# Side-chain preferences of an antibody Fv modelled against TatB

A proline, set where a loop ran into a helix, was the landmark of the site on the target, preprotein translocase subunit TatB from Bacillota. That helix presented hydrophobic side chains and lysines, while another contributed asparagine, arginine and phenylalanine.

Target sequence: MVDARGCSCPEPVIMIKKALSSKESRYEMMVDSKNALENVTRFVKGEGYDVVVTEENGEYKLVITK

Starting Fv: VH: EVQLVQSGAEVKKPGSSVKVSCKASGGSSRYYGVSWVRQAPGQGLEWMGAIMPNFGKTNYAQKFQGRVTITADESTSTAYMELSSLRSEDTAVYYCARLNILSWALEYWGQGTLVTVSS VL: NFMLTQPHSVSESPGKTVTISCTRSSGSIGDEEVQWYQQRPGSAPTTVIYENDKRPSGVPDRFSGSIDSSSNSASLTISGLKTEDEADYYCQSLDLSSLTVIFGGGTKLTVL

Modelled complex:
């Protein structure tokens, strides 16, 4: 679980890039802005992952899978 | 690969400002920034700040906050660093460097611009 | 922000191996990736190691980087020393909390 709520761009992308180095098949991440959501989604899809997003109270949960 | 070419050397008086340019050629990554690093004679590397245009982010070292302005013109692939209220201790070589924001490596460096501040 | 501390100078003979240390003052050396730059006199720095242990194209494999969590440090190791390796070497990392690039103080390598 990568928690990037309260982080400003580009921190969420840096954080998920670091997590992906573990080469696991599934990750979960939290962000609290649309800009962070868009930047992280673009990055992980470019790395070959699928992403499913759910919104809860202005926060976004990303499930990132291969 | 990326090449960075900086503007030429400058001689400035105390109290004035200098603006150094850094033109990039090559490169296609959106995960980049342009960092500015200076080096006084005989001294080490000192980070001044960076701009990350595709993230709308500009960040400055606390020491230079209020005196430095870093900008970018994407249409000309050129970044600028302006340092105001110059003092003799600002005499240094000023480098631009291409920042990879995923690793925070300074992957490509300009040739350096000597700025001499003397009365 | 944390500091990165390097020895001021190191020296070694041609053909030998030298290791330059880079010790992080607070937090973990493993939290952020470490880069190493070589600067020959009168020249701009160039990257010799990025992301702890990776070499850019054109950097010989006698340059290697490593991380040691027990001493909270990074190391640059240069084997088979050549006179052209005589330069200043800087480590660098990111303080993510402030998005600040942190350089070590630099190490002057003298090759006999």
């Amino acid at each position: 679980m990568v928690d990037a709520r309260g982080c400003s761009c580009p921190e969420p992308v840096i954080m998920i890039k670091k997590a992906l180095s573990s080469k696991e098949s599934r990750y979960e991440m939290m962000v609290d802005s649309k800009n962070a959501l868009e930047n992280v989604t673009r990055f992980v899809k470019g790395e070959g992952y699928d992403v499913v997003v759910t919104e809860e109270n202005g926060e976004y949960k990303l499930v990132i899978t291969k | 690969e990326v090449q960075l070419v900086q503007s030429g050397a400058e001689v400035k008086k105390p109290g004035s400002s200098v603006k150094v340019s850094c033109k990039a050629s090559g490169g296609s990554s959106r995960y980049y920034g342009v960092s500015w690093v200076r080096q006084a004679p005989g001294q080490g590397l000192e980070w001044m700040g960076a701009i990350m245009p595709n993230f709308g982010k500009t960040n400055y070292a606390q020491k230079f906050q209020g005196r430095v302005t870093i900008t970018a013109d994407e249409s000309t692939s050129t970044a600028y660093m302006e340092l105001s209220s110059l003092r003799s201790e600002d005499t240094a070589v000023y480098y631009c460097a291409r920042l990879n924001i995923l690793s925070w490596a300074l992957e490509y460096w300009g040739q350096g611009t000597l700025v001499t501040v003397s009365s | 922000n944390f500091m990165l501390t390097q020895p001021h100078s190191v020296s070694e003979s041609p053909g030998k191996t030298v290791t330059i240390s880079c010790t992080r003052s607070s937090g973990s050396i493993g939290d952020e990736e470490v880069q190493w730059y070589q600067q020959r006199p009168g020249s701009a720095p160039t990257t010799v190691i990025y992301e702890n242990d990776k070499r850019p194209s054109g950097v010989p494999d006698r340059f290697s980087g490593s991380i040691d969590s027990s001493s909270n440090s990074a190391s640059l190791t240069i084997s088979g020393l050549k006179t052209e390796d005589e330069a200043d070497y800087y480590c660098q990392s990111l303080d993510l909390s402030s998005l600040t690039v942190i350089f070590g103080g630099g190490t002057k390598l003298t090759v006999l």

Binder residues are marked HC (heavy chain) or LC (light chain), and unmarked residues belong to the target. Numbering is sequential along each chain and follows no antibody scheme. All structures and binding effects were computed rather than measured.

In the starting model, the HC loops covered Pro10, Ile14 and Phe43, while LC Glu33 and LC Glu51 formed salt bridges with Lys17. Each mutant was built from and compared with the baseline, the best design at that point.

## 1. LC Asp31→Glu

LC Asp31→Glu left predicted binding unchanged. With either acid, this CDR-L1 position made a backbone hydrogen bond to Lys18, an interaction that an extra methylene would not be expected to alter.

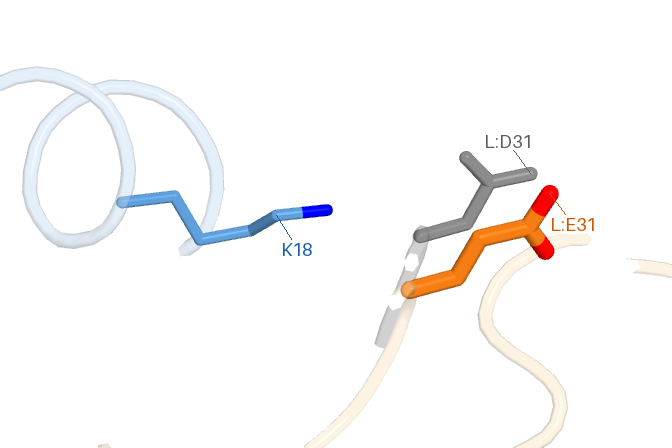
LC Asp31→Glu beside Lys18, with the old side chain gray, the new one orange and the target blue. In every panel, a dashed line is a polar contact in that particular model; a bond that most other predictions lack is treated as absent in the text.

## 2. LC Asp31→Trp

The LC Asp31→Trp mutant was predicted to bind about as well as the baseline. The backbone bond to Lys18 persisted and the indole gained no contact, suggesting room for bulk but little use for it.

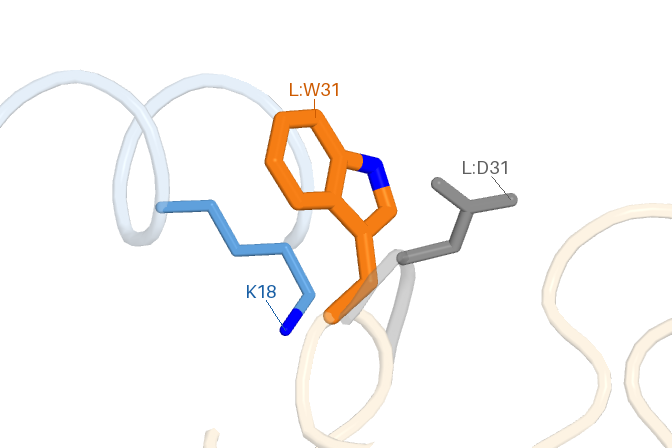
LC Asp31→Trp beside the target's Lys18.

## 3. LC Leu99→Trp

LC Leu99→Trp reduced predicted binding. The CDR-L3 leucine had rested against Glu11, whereas the mutant could not be placed reliably on the target. The rigid indole may have been too large for the space at the start of the helix.

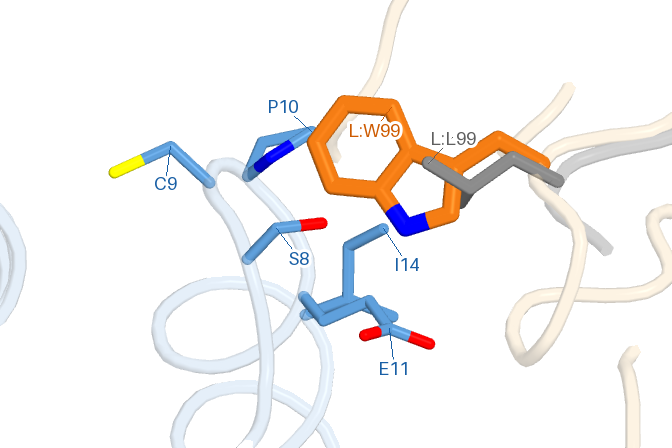
LC Leu99→Trp laid onto the baseline pose, near Pro10, Glu11 and Ile14.

## 4. HC Ser103→Thr/LC Asp31→Tyr

HC Ser103→Thr/LC Asp31→Tyr made no appreciable difference to predicted binding. Neither serine nor threonine in CDR-H3 engaged the target steadily. The tyrosine kept the backbone bond and lay against Lys18, which also gained a salt bridge from LC Glu33. These added contacts brought no net benefit, and neither swap was kept.

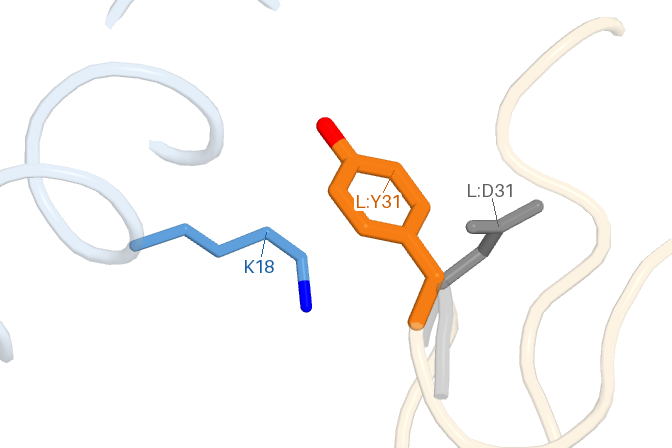
LC Asp31→Tyr with the target's Lys18.

## 5. LC Leu99→Tyr

LC Leu99→Tyr was predicted to destabilize the complex. The leucine's contact with Glu11 gave way to an uncertain binding mode. Together with the tryptophan result, this suggested that the position accommodated an aliphatic side chain better than a large ring.

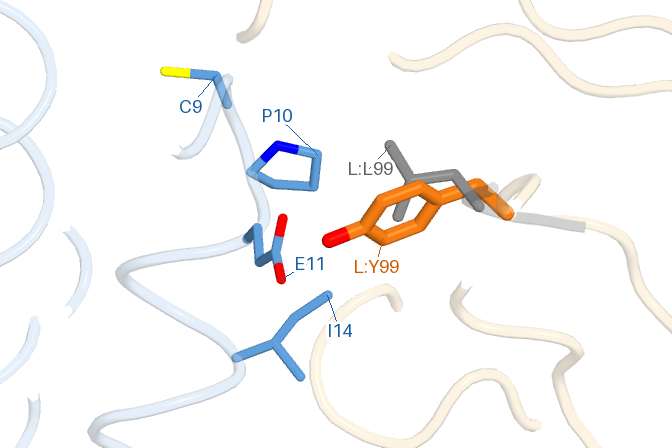
LC Leu99→Tyr near Cys9, Pro10, Glu11 and Ile14.

## 6. HC Asn54→Gly

HC Asn54→Gly improved predicted binding, and this mutant became the baseline. Neither residue made lasting contact with the target, so contacts did not explain the gain. Glycine permits unusual backbone angles and may have relaxed the CDR-H2 turn between HC Met52 and HC Phe55, which both lay against Pro10.

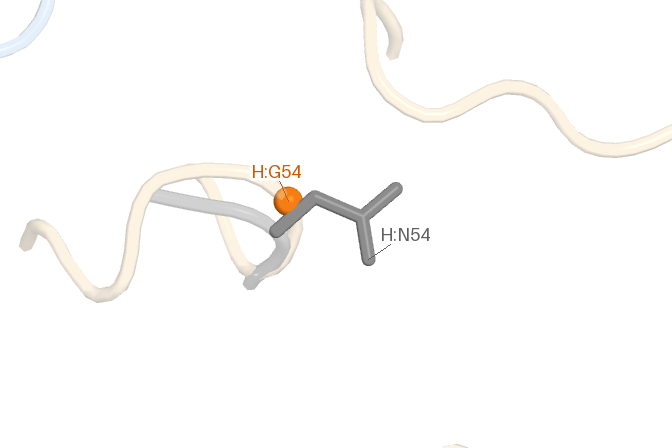
HC Asn54→Gly, with no target residue near enough to be drawn.

## 7. HC Ile101→Asp/LC Leu99→Glu

The HC Ile101→Asp/LC Leu99→Glu mutant was predicted to bind far more weakly. Both original side chains had touched Pro10 in the baseline, and no dependable pose emerged after the swaps. Burying carboxylates against a nonpolar ring was probably costly, although the effects of the two swaps could not be separated.

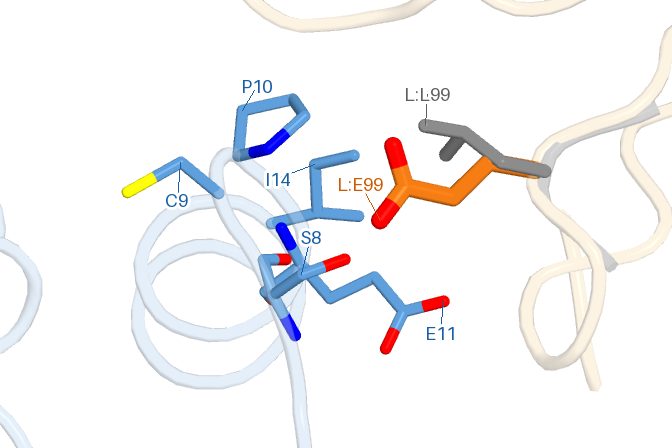
LC Leu99→Glu laid onto the baseline pose, near Pro10, Glu11 and Ile14.

## 8. LC Glu32→Gln

Predicted binding was essentially unchanged by LC Glu32→Gln, and the baseline stood. The CDR-L1 glutamate had only grazed Lys18, and the glutamine brushed both Ile14 and Lys18. Neighboring LC Asp31 lost its backbone bond to Lys18 without evident net cost.

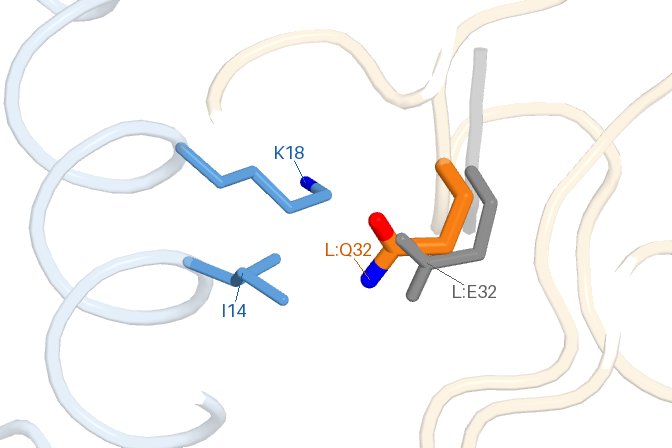
LC Glu32→Gln near Ile14 and Lys18.

## 9. LC Leu94→Ile

With LC Leu94→Ile, the Fv was predicted to bind more weakly. The CDR-L3 leucine's glancing contact with Ile14 disappeared, as did the packing of LC Leu96 against Glu11. Moving the branch point nearer the backbone may have disturbed the loop's fit along the helix.

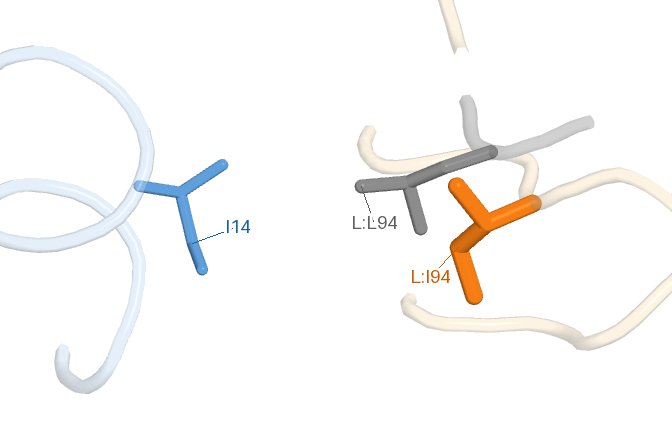
LC Leu94→Ile near the target's Ile14.

## 10. HC Leu102→Tyr/LC Asp31→Asn

HC Leu102→Tyr/LC Asp31→Asn sharply reduced predicted binding. The CDR-H3 leucine had nestled against Lys17 and Phe43, with a backbone hydrogen bond to Lys17, while LC Asp31 had bonded to Lys18. The mutant had no well-defined placement. Because LC position 31 had tolerated other residues, the bulky tyrosine was the likelier cause, though it was not tested alone.

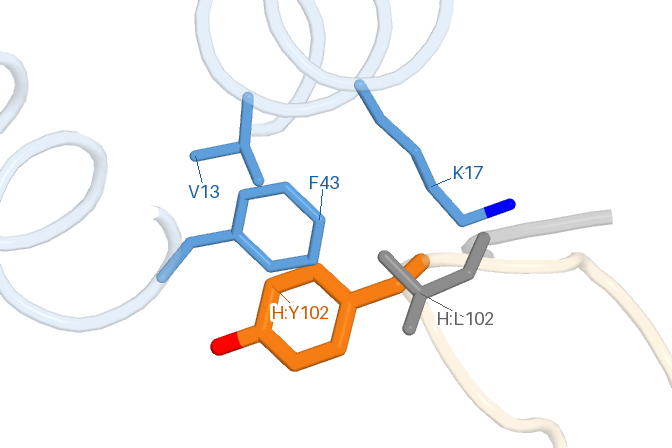
HC Leu102→Tyr among Val13, Lys17 and Phe43.

## 11. HC Phe55→Met

HC Phe55→Met was predicted to destabilize the complex greatly. The CDR-H2 ring had spanned Cys9, Pro10, Val13 and Asn39, and without it the Fv's position became uncertain. Methionine is also hydrophobic, so the broad, rigid face of phenylalanine was probably what mattered.

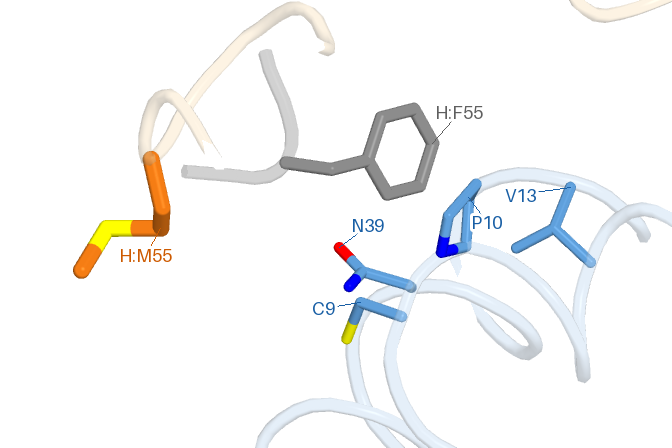
HC Phe55→Met laid onto the baseline pose, with Cys9, Pro10, Val13 and Asn39.

## 12. HC Leu102→Ile

Predicted binding fell steeply with HC Leu102→Ile. No convincing arrangement replaced the leucine's contacts with Lys17 and Phe43. Since these isomers share size and hydrophobicity, the loss pointed to shape: a β-branched residue may have been unable to reach both the lysine's aliphatic stem and the aromatic ring.

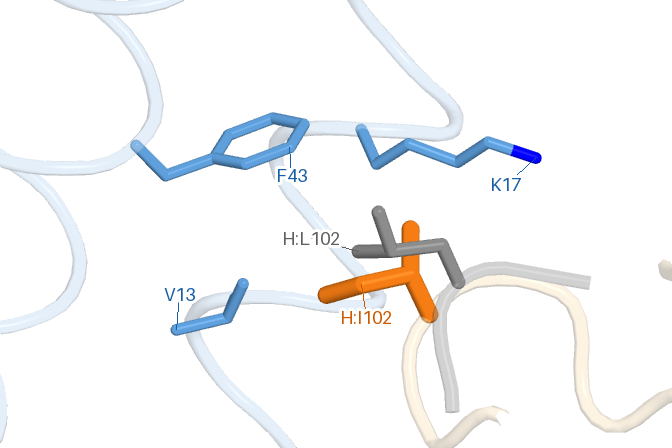
HC Leu102→Ile among Val13, Lys17 and Phe43.

## 13. HC Ile101→Val/LC Glu33→Asp

The HC Ile101→Val/LC Glu33→Asp mutant was predicted to bind more tightly, and both swaps entered the baseline. Each shortened a side chain by one carbon while preserving its role: valine still met Pro10, and aspartate still paired with Lys17. Shorter side chains may have allowed a closer fit, but neither swap could be credited individually.

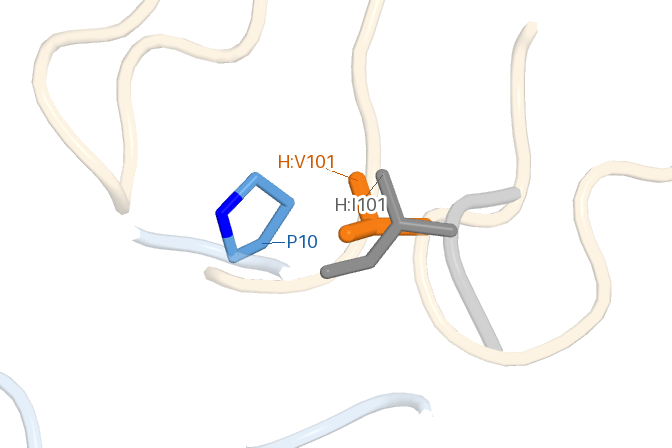
HC Ile101→Val beside the target's Pro10.

## 14. HC Trp104→Phe

HC Trp104→Phe was predicted to stabilize the complex and was carried forward. The smaller CDR-H3 ring still covered Ile14, while HC Phe55 lost contact with Cys9 and Val13. The contacts alone did not account for the improvement, though phenylalanine may have fitted against the helix with less strain.

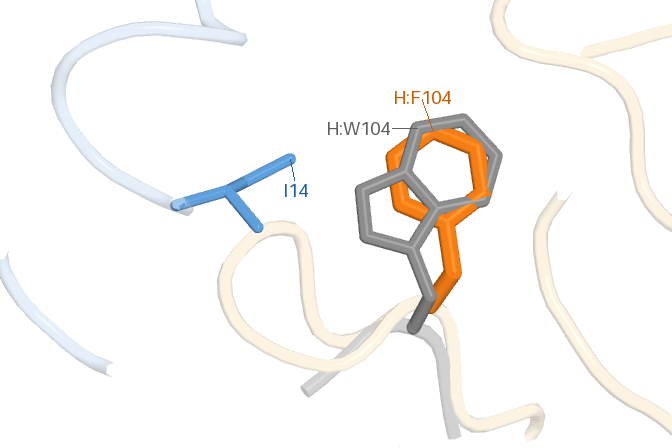
HC Trp104→Phe beside the target's Ile14.

## 15. HC Phe104→Gly

HC Phe104→Gly greatly reduced predicted binding. Removing the ring ended this position's contact with Ile14. HC Met52 also parted from Pro10, and LC Asp33 lost its salt bridge to Lys17. The aromatic residue therefore seemed to support the surrounding interface as well as covering a hydrophobic patch.

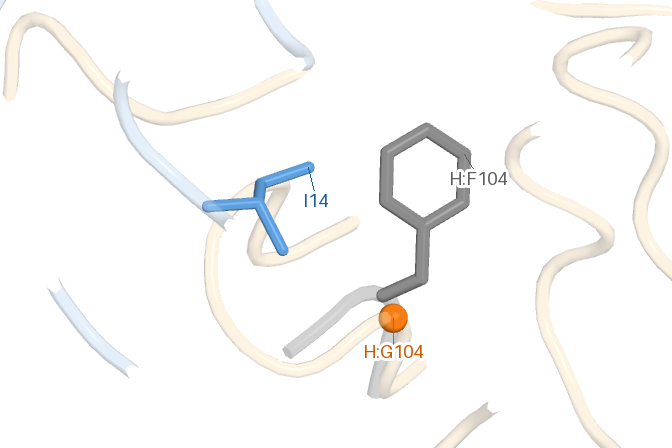
HC Phe104→Gly near the target's Ile14.

## 16. LC Glu32→Gln

Repeated on the current baseline, LC Glu32→Gln improved predicted binding and was retained. Both residues only skimmed Ile14 and Lys18, and LC Asp31 again lost its backbone bond. This time, however, LC Asp33 gained a salt bridge to Lys18 and LC Leu96 reached Met15. The contrast with mutant 8 suggested an indirect benefit that depended on the swaps adopted in between.

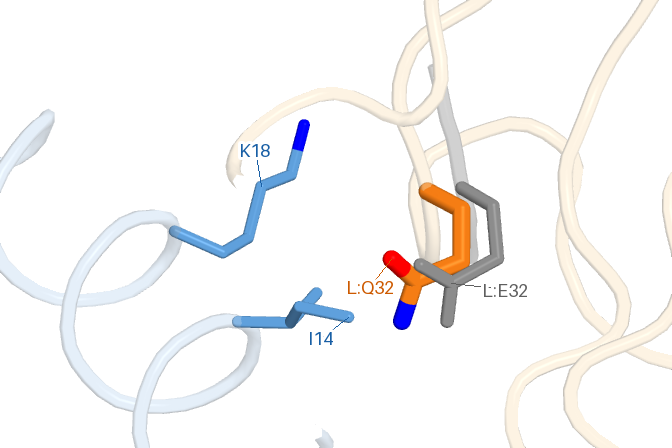
LC Glu32→Gln with Ile14 and Lys18.

## 17. HC Leu102→Asp

Much weaker binding was predicted for HC Leu102→Asp. Whereas the leucine had lain against Lys17 and Phe43, the mutant settled into no reliable pose. Any attraction to the lysine apparently failed to repay the loss of nonpolar surface and the cost of desolvating a short acid.

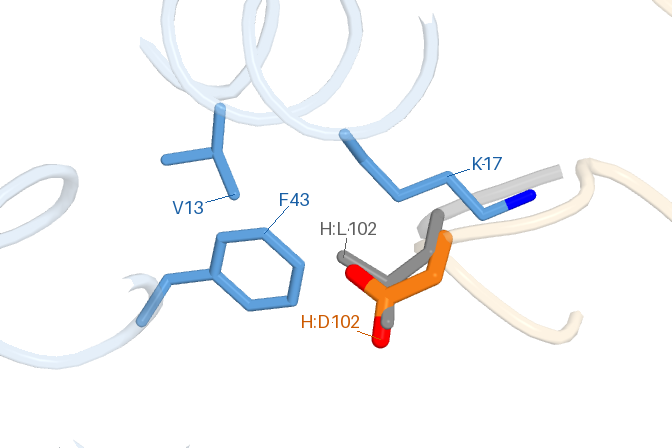
HC Leu102→Asp laid onto the baseline pose, with Val13, Lys17 and Phe43.

## 18. HC Phe55→Glu/HC Leu102→His

HC Phe55→Glu/HC Leu102→His was predicted to destabilize the complex severely. The pose shifted, and HC position 55 exchanged Pro10 and Asn39 for packing and a hydrogen bond with Asn35. The histidine kept the leucine's contact with Phe43, added Val13 and Arg42, and hydrogen-bonded to Lys17 and Asn39.

Elsewhere, HC Arg30 left Arg42 for a salt bridge with Glu38, HC Tyr31 moved from Phe43 to Arg42, and HC Met52 reached Cys9. The new interactions apparently could not replace the original hydrophobic fit, although neither swap was isolated.

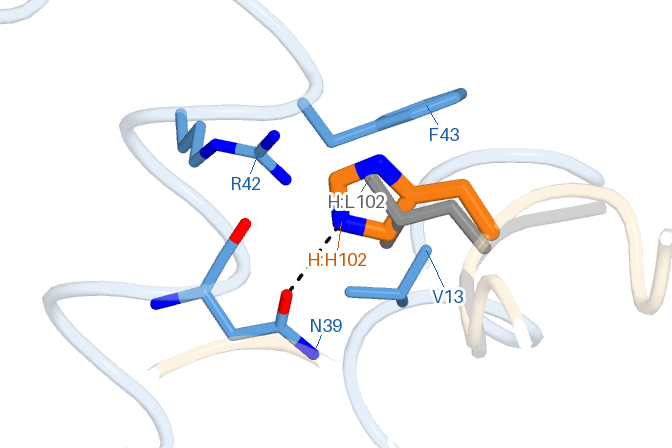
HC Leu102→His with Val13, Asn39, Arg42 and Phe43, the earlier binder laid onto the new pose.

## The resulting design and the target's preferences

Mutant 16 was the best design overall and was predicted to bind far more tightly than the starting Fv. It carried HC Asn54→Gly/HC Ile101→Val/HC Trp104→Phe and LC Glu32→Gln/LC Glu33→Asp, and its interface was modelled with confidence.

Final Fv: VH: EVQLVQSGAEVKKPGSSVKVSCKASGGSSRYYGVSWVRQAPGQGLEWMGAIMPGFGKTNYAQKFQGRVTITADESTSTAYMELSSLRSEDTAVYYCARLNVLSFALEYWGQGTLVTVSS VL: NFMLTQPHSVSESPGKTVTISCTRSSGSIGDQDVQWYQQRPGSAPTTVIYENDKRPSGVPDRFSGSIDSSSNSASLTISGLKTEDEADYYCQSLDLSSLTVIFGGGTKLTVL

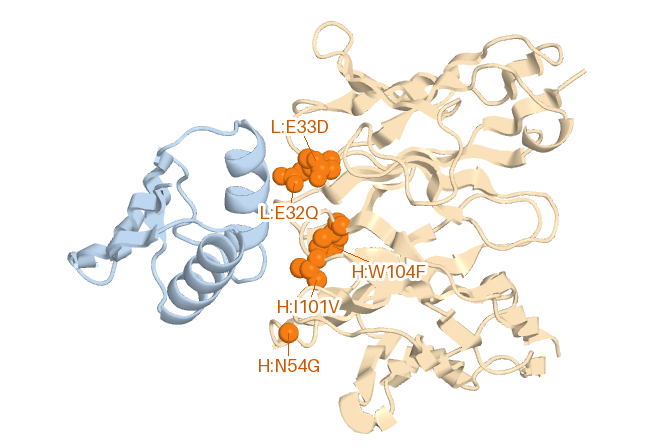
The final complex, with the target pale blue, the binder pale orange and side chains that differ from the start as orange spheres.

The predictions favored a closely fitted hydrophobic center. Pro10 was surrounded by an aromatic ring at HC Phe55 and nonpolar side chains at HC Met52, HC Val101 and LC Leu99. HC position 102 needed leucine against Lys17 and Phe43. Over Ile14, phenylalanine was preferred at HC position 104, accompanied by LC Leu94 and LC Leu96.

Around this center, the favored design placed acids opposite the lysines, with LC Asp33 pairing with Lys17 and Lys18, and LC Glu51 with Lys17. Glycine was preferred at HC position 54, glutamine helped at LC position 32 only in the later background, and LC position 31 tolerated varied side chains.

The predictions argued against large rings at LC position 99, β-branching at HC position 102 or LC position 94, removing the ring at HC position 55 or 104, and introducing acids into the hydrophobic center.